The target is a DUF3368 domain-containing protein from Cyanophyceae.

Target sequence: MIVISDTSALANLAVVDHLWLLEVIYEKLIIPESVAREITMATNPQISAIVQLDWIQTRCLSTNGYHLARQLQR

Starting binder sequence: SDHVFFANGGNGFFDQPARDRGEEALRRPFRQSRSISEARTIINDLRRLLNDPNSLFAPDDEPSRMLFRFRIRLLERVIASQ

The predicted pose of the binder on its target:
Amino acid sequence: MIVISDTSALANLAVVDHLWLLEVIYEKLIIPESVAREITMATNPQISAIVQLDWIQTRCLSTNGYHLARQLQR
Amino acid sequence: SDHVFFANGGNGFFDQPARDRGEEALRRPFRQSRSISEARTIINDLRRLLNDPNSLFAPDDEPSRMLFRFRIRLLERVIASQ
């Protein structure tokens, strides 16, 4: 299960129509509710439509899962 | 850092087998329905975004840029395996 916590990575791929790469690599993505809200508020429809993709799920992530994922960048 | 990015439960945590699984997952569409020429186009688009001052990357968004470079490297390995 894959969590993306940064809107810019999704937005950049969406505007060049290469978002499908994430589906192929990871099969399913989880984004936090805060990221989904930020994406939905975008004026660019290529970006705001990201939350409608059936392979992207919005969830309220547990503190443990979120914390572990953040530690891997250190 | 507020700019922490995660794929497959965190990119920095995955060892070589996790990276090999990502590479293999990318090989399948380029053997079945997509061309190597398309893979090169995707690489060029990702490189343009990395170097474009008008891209959607936030200032100092190095973790997001590192993920783009990683994806480029995966696609390059897929091309080389053909």

All structures and binding outcomes here are computer predictions, not measurements.

## Trial 1: Phe5Asn and Phe68Ile

The starting binder is the first reference, and it has no reliable pose from which to read contacts. Is changing its loop residue Phe5 to Asn and its helix 3 residue Phe68 to Ile an upgrade for binding?

Prediction: No, it is a downgrade. The variant also lacks a reliable pose, so contacts cannot explain the loss.

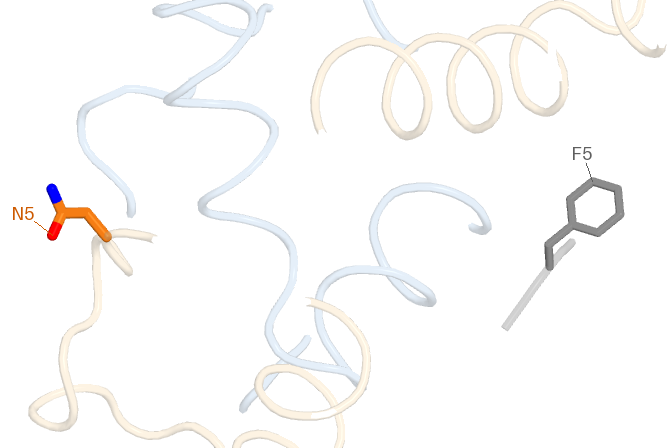
Phe5Asn, with the old binder laid onto the new pose: the old side chain is gray, the new one orange, and target residues, blue when drawn, are too distant to appear. Throughout, dashed lines are the polar contacts of just the one model drawn; the text follows the consensus of the predictions, so the two can differ.

## Trial 2: Arg34Trp and Leu56Ser

Binder Arg34 and Leu56 lie in loops, with no established partners. Does binding rise after Arg34Trp and Leu56Ser?

Prediction: No, it falls. The binder's placement remains uncertain, and the two effects cannot be separated.

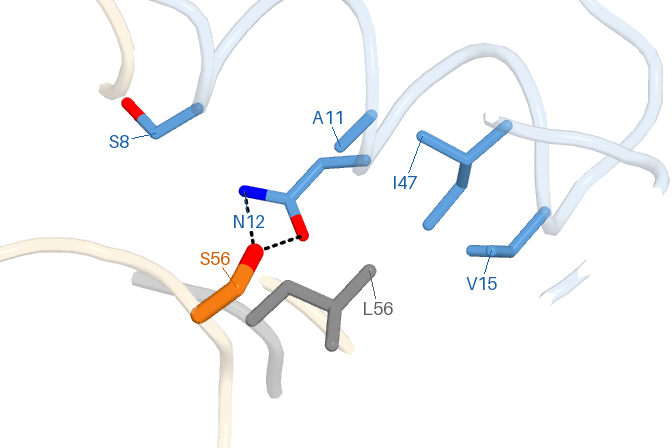
Leu56Ser with target Ser8, Ala11, Asn12, Val15 and Ile47.

## Trial 3: Phe13Pro and Ser64Gly

Binder Phe13 sits in a loop and Ser64 in helix 3, their contacts unknown. If you order the Phe13Pro, Ser64Gly variant, should you expect better or worse binding than the reference?

Prediction: Worse; binding drops. Both mutations alter backbone flexibility, but there is no trustworthy pose to reveal a cause.

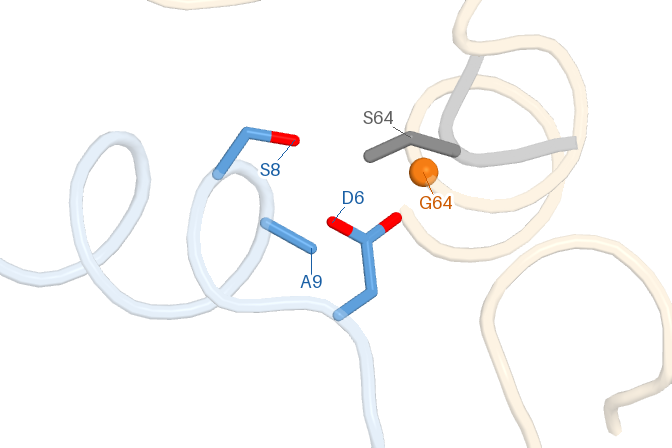
Ser64Gly with target Asp6, Ser8 and Ala9.

## Trial 4: Asn8Asp and Phe68Ile

Asn8Asp adds negative charge to a binder loop, and Phe68Ile removes a ring from helix 3. Which direction does binding move?

Prediction: Downward. Neither design docks convincingly, leaving the reason open.

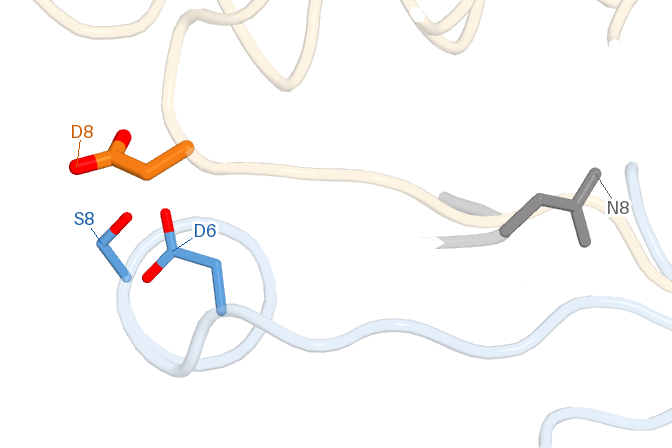
Asn8Asp with target Asp6 and Ser8, the old binder overlaid on the new pose.

## Trial 5: Phe6Val

Phe6Val shrinks a binder loop residue whose partners are undefined. Is this variant worse at binding than the reference?

Prediction: No, they are comparable. The pose stays unresolved.

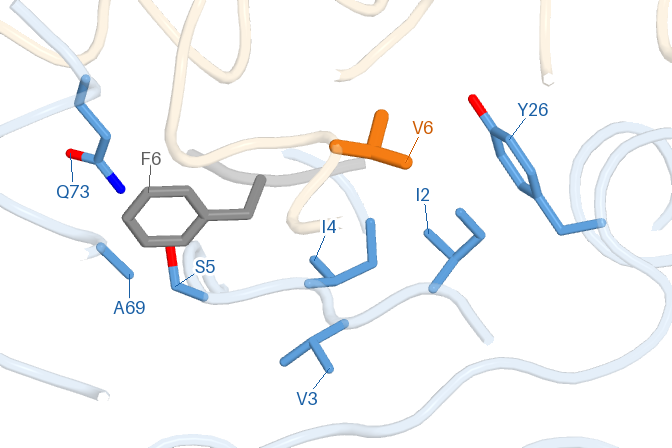
Phe6Val with target residues including Ile2, Val3, Ile4 and Ser5.

## Trial 6: Arg34Val

Arg34Val replaces a long, charged side chain in a binder loop with a short, nonpolar one. Is it an upgrade for binding?

Prediction: No, it is a downgrade. The loss belongs to this mutation alone, though no dependable contacts account for it.

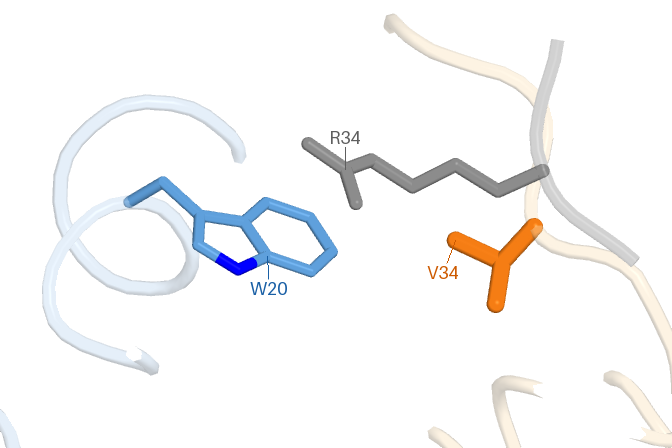
Arg34Val with target Trp20.

## Trial 7: Phe6Asn and Pro63Tyr

Binder Phe6, in a loop, and Pro63, in helix 3, have no assignable contacts. Does binding rise after Phe6Asn and Pro63Tyr?

Prediction: No, it stays flat. No clear pose emerges, and the starting binder remains the reference.

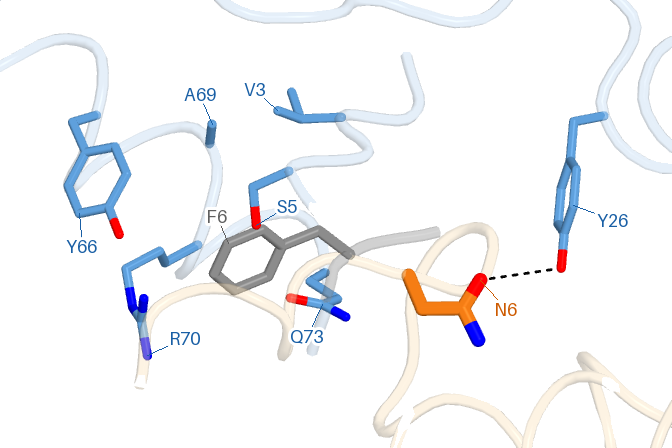
Phe6Asn with target residues including Val3, Ser5, Tyr66 and Ala69.

## Trial 8: Leu56Phe

Leu56Phe puts an aromatic ring at a binder loop position with no established contacts. You are considering ordering it: does it bind better or worse than the reference?

Prediction: Better; binding improves, and this variant becomes the reference. The binder now has a credible pose. Phe56 rests against target Ser8, Ala11, Asn12, Val15 and Ile47, and its backbone hydrogen-bonds to Asn12. The broad ring probably fills this helical patch more fully than leucine, anchoring the loop.

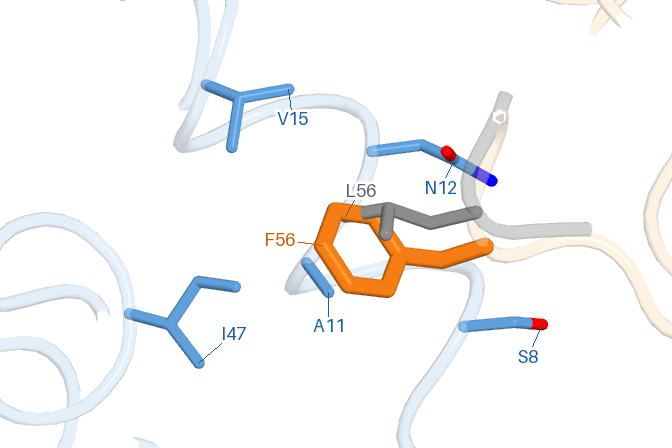
Leu56Phe with target Ser8, Ala11, Asn12, Val15 and Ile47.

## Trial 9: Ser64Gly and Leu67Phe

In binder helix 3, Ser64 hydrogen-bonds to target Asp6, while Leu67 only grazes target Tyr26. Which direction does binding move with Ser64Gly and Leu67Phe?

Prediction: Upward, and both mutations are kept. Gly64 bonds to Asp6 through its backbone, and Phe67 lies against target Ile4 and Leu22. Elsewhere, binder Leu26 meets target Ile25. Target Ser8 loses a hydrogen bond to binder Asp61 but gains one to the Phe56 backbone, along with contact from binder Phe57. The larger ring at 67 plausibly buries more nonpolar surface, and glycine may allow a closer approach, but neither mutation is tested alone.

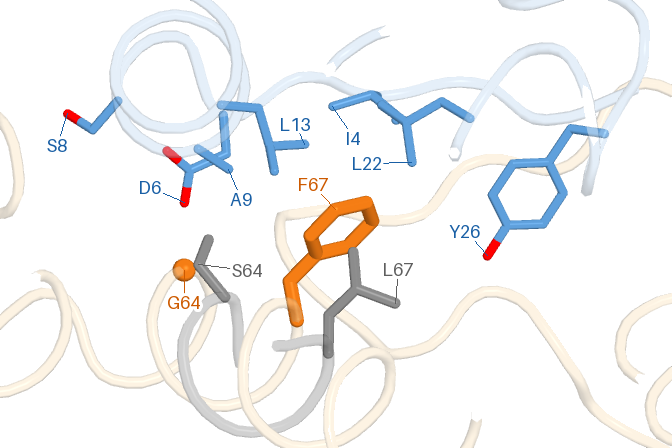
Leu67Phe and Ser64Gly with target residues including Ile4, Asp6, Leu22 and Tyr26.

## Trial 10: Glu62Arg and Arg71Leu

Also in binder helix 3, Glu62 has no lasting target contact, whereas Arg71 leans on target Tyr26 and hydrogen-bonds to it. Is the Glu62Arg, Arg71Leu variant worse at binding than the reference?

Prediction: No, it is far better, and becomes the reference. Leu71 nestles against target Leu13 and Leu22, while Arg62 finds no steady partner. Binder Phe67 now reaches target Tyr26 and binder Leu26 reaches target Val24, although binder Leu75 leaves target Leu21. A patch of leucines should suit leucine better than charged arginine, which may outweigh the lost hydrogen bond. The charge reversal at 62 could also contribute.

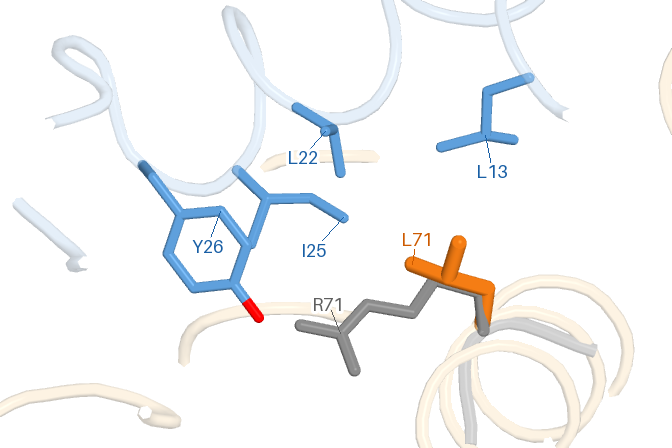
Arg71Leu with target Leu13, Leu22, Ile25 and Tyr26.

## Trial 11: Phe6Met

In the reference, binder loop residue Phe6 brushes target Ile2 and Val3. Is Phe6Met an upgrade for binding?

Prediction: No, it is a sideways move. Met6 skims target Val3, Ile4 and Ser5, apparently trading one marginal contact for another.

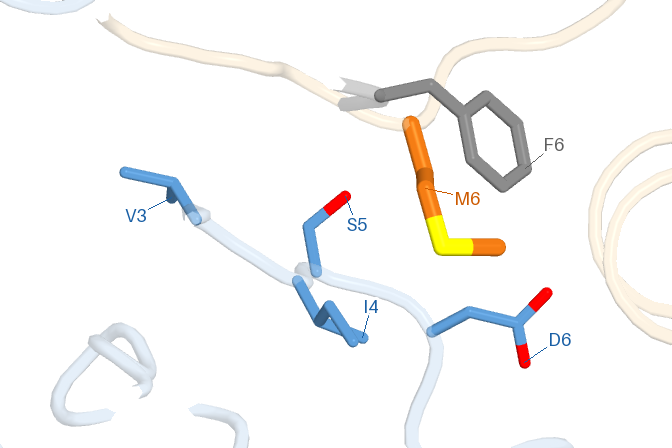
Phe6Met with target Val3, Ile4, Ser5 and Asp6, the old binder overlaid on the new pose.

## Trial 12: Phe6Trp and Asn8Val

Near the lightly engaged Phe6, binder loop residue Asn8 just reaches target Met1. Does binding rise after Phe6Trp and Asn8Val?

Prediction: No, it stays flat, and the reference stands. Trp6 settles against target Val3 and Ala69, and Val8 against target Gln73. These added contacts bring no evident gain, suggesting that side-chain packing here counts for little.

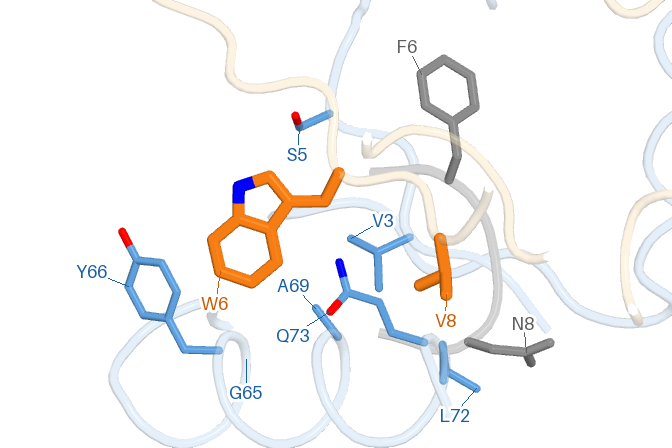
Phe6Trp and Asn8Val with target residues including Val3, Ala69 and Gln73, the old binder overlaid on the new pose.

## Trial 13: Arg48Trp and Leu74Val

Binder Arg48, in helix 2, grazes target Val16, and binder Leu74, in helix 3, grazes target Ile25. Before ordering Arg48Trp with Leu74Val, should you expect better or worse binding than the reference?

Prediction: Worse; binding drops. Neither new residue holds a target contact. Binder Phe67 also loses target Ile4, and binder Leu71 loses target Leu13 and Leu22. Shortening residue 74 may unsettle the packing along helix 3, though the bulky Trp48 could share responsibility.

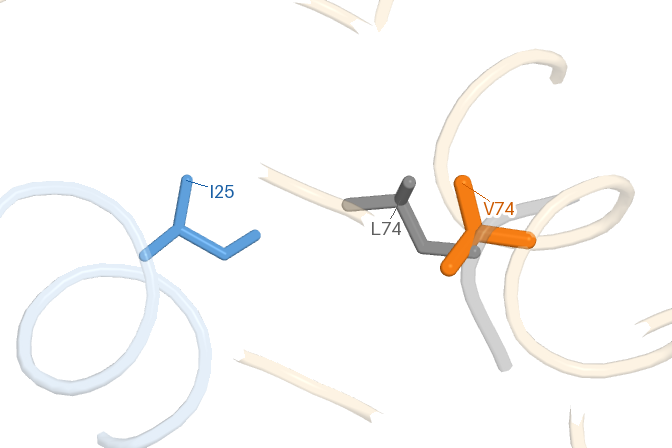
Leu74Val with target Ile25.

## Trial 14: Phe68Asn and Leu71Lys

From binder helix 3, Phe68 presses against target Ala9, Asn12 and Leu13, and Leu71 against target Leu13 and Leu22. Which direction does binding move with Phe68Asn and Leu71Lys?

Prediction: Steeply downward. The binder no longer has a reliable pose. Burying an amide and a charge against a largely nonpolar surface means stripping away water with little in return, which probably explains the collapse. Each mutation's share is unknown.

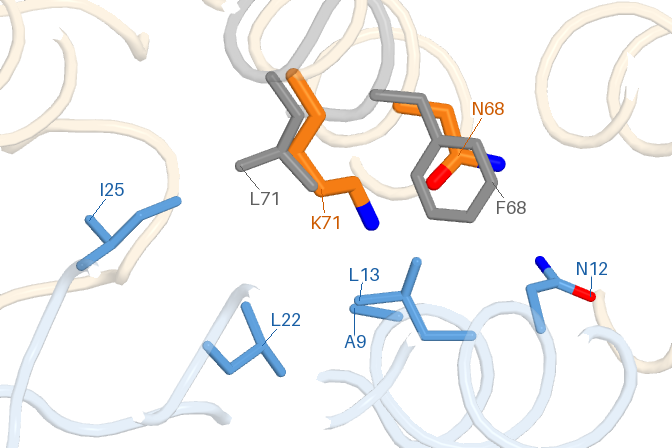
Leu71Lys and Phe68Asn with target Ala9, Asn12, Leu13, Leu22 and Ile25.

## Trial 15: Phe30Leu and Phe56Arg

Binder Phe30, in helix 1, rests on target Trp20, while binder loop residue Phe56 covers target Ser8, Ala11, Asn12, Val15 and Ile47. Is the Phe30Leu, Phe56Arg variant worse at binding than the reference?

Prediction: Yes, far worse. Leu30 has no stable target contact, and binder Arg34 also loses Trp20. Arg56 keeps the backbone hydrogen bonds to Ser8 and Asn12 but packs only against Ala11 and Ile47. The likely cause is lost aromatic packing at one or both sites, which the surviving hydrogen bonds do not offset.

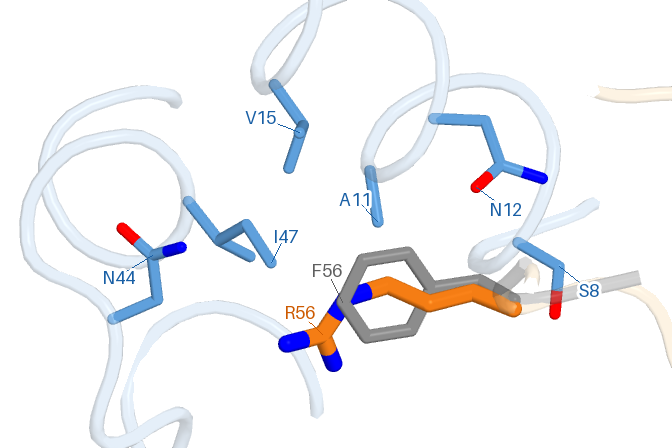
Phe56Arg with target Ser8, Ala11, Asn12, Val15, Asn44 and Ile47.

## Trial 16: Arg34Leu and Leu46Met

Binder loop residue Arg34 lies against target Trp20, and binder Leu46, in helix 2, brushes target Leu13. Is Arg34Leu with Leu46Met an upgrade for binding?

Prediction: No, it is a downgrade. Leu34 still meets Trp20 and Met46 packs against Leu13, but the pose shifts. Binder Ala25, Leu26 and Pro29 all lose target Val24, while binder Ala25 and Leu75 pick up target Ile25 and Leu21, respectively. Arginine can form a cation–π interaction with tryptophan, and losing it may displace helix 1, although Met46 could also drive the shift.

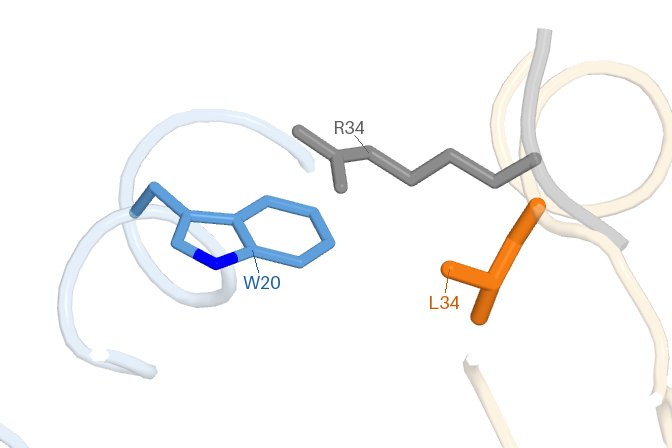
Arg34Leu with target Trp20, the old binder overlaid on the new pose.

## Trial 17: Phe6Tyr and Arg48Met

Binder Phe6 makes glancing contact with target Ile2 and Val3, as binder Arg48 does with target Val16. Does binding rise after Phe6Tyr and Arg48Met?

Prediction: No, it stays flat. Tyr6 only skims target Val3, Ser5, Leu61 and Ala69, and Met48 has no lasting partner. Both positions appear peripheral.

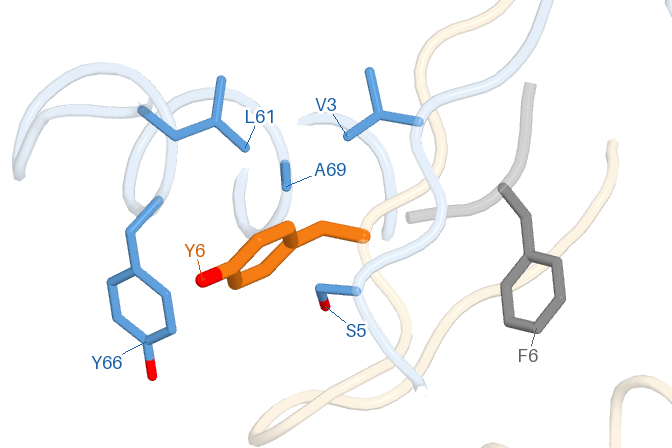
Phe6Tyr with target Val3, Ser5, Leu61, Tyr66 and Ala69, the old binder overlaid on the new pose.

## Trial 18: His3Glu and Arg34Ile

In the binder's loops, His3 lightly touches target Ser5 and Asp6, and Arg34 rests on target Trp20. If you order His3Glu with Arg34Ile, should binding be better or worse than the reference?

Prediction: Worse; binding drops. Glu3 only grazes target Met1, perhaps repelled by target Asp6. Ile34 keeps Trp20, but the pose moves: binder Leu26 loses target Val24 and Ile25, while binder Ala25, Phe30 and Leu75 gain target Ile25, Val24 and Leu21, respectively. Every variant lacking Arg34 fares worse, suggesting that nonpolar contact cannot replace arginine, though only Arg34Val isolates the position.

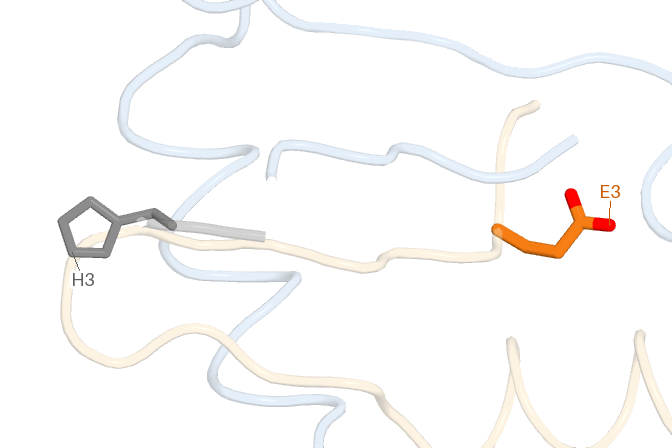
His3Glu, the old binder overlaid on the new pose, with no target residue near enough to draw.

## Trial 19: Arg48Tyr

Binder Arg48, in helix 2, just reaches target Val16. Which direction does binding move with Arg48Tyr?

Prediction: Nowhere; it stays flat, and the reference is unchanged. Tyr48 makes no persistent target contact, so arginine's light touch seems dispensable.

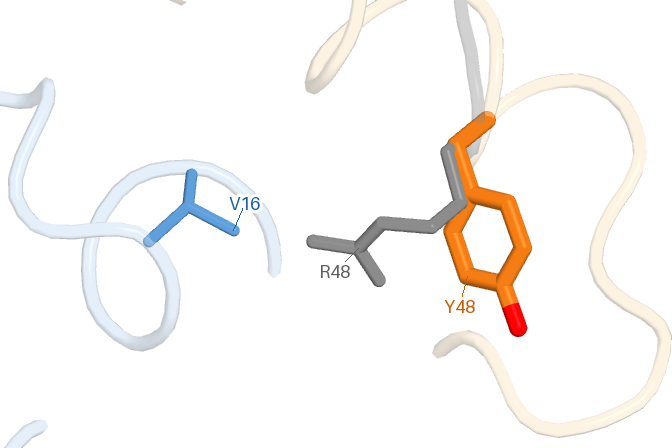
Arg48Tyr with target Val16.

## What this target wants

The best design is the reference from trial 10, carrying Leu56Phe, Glu62Arg, Ser64Gly, Leu67Phe and Arg71Leu. It has a confidently modelled interface and is predicted to bind far better than the start.

Final sequence: SDHVFFANGGNGFFDQPARDRGEEALRRPFRQSRSISEARTIINDLRRLLNDPNSFFAPDDRPGRMFFRFLIRLLERVIASQ

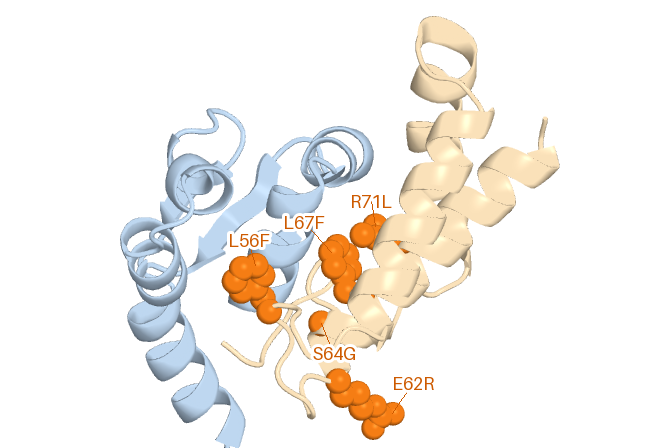
The final complex, with the target pale blue, the binder pale orange and side chains that differ from the start as orange spheres.

The predictions favor aromatic and aliphatic side chains over the target's nonpolar patches. Binder Phe56 covers the site around target Ala11, Val15 and Ile47, and is the one improvement isolated by a single mutation. In binder helix 3, Phe67, Phe68 and Leu71 together cover target Ile4, Ala9, Asn12, Leu13, Leu22 and Tyr26. Target Trp20 is held by binder Pro29, Phe30, Arg34 and Ile42, with a ring apparently preferred at 30 and arginine at 34. Nonpolar binder Ala25 and Leu26 meet target Val24, and binder Leu49 meets target Asn12 and Val16.

Hydrogen bonds complete the modelled interface. The binder backbone at Val4, Phe5 and Gly64 bonds to target Ser5, Val3 and Asp6, respectively, and at Phe56 to target Ser8 and Asn12. Binder Asp45 bonds to target His18.

The predictions argue against replacing binder Arg34, putting polar or charged residues at 56, 68 and 71, or shrinking 30 and 74, although most of that evidence comes from paired mutations. Binder position 6 accepts every replacement tried, and 48 accepts methionine or tyrosine, but neither offers a predicted gain.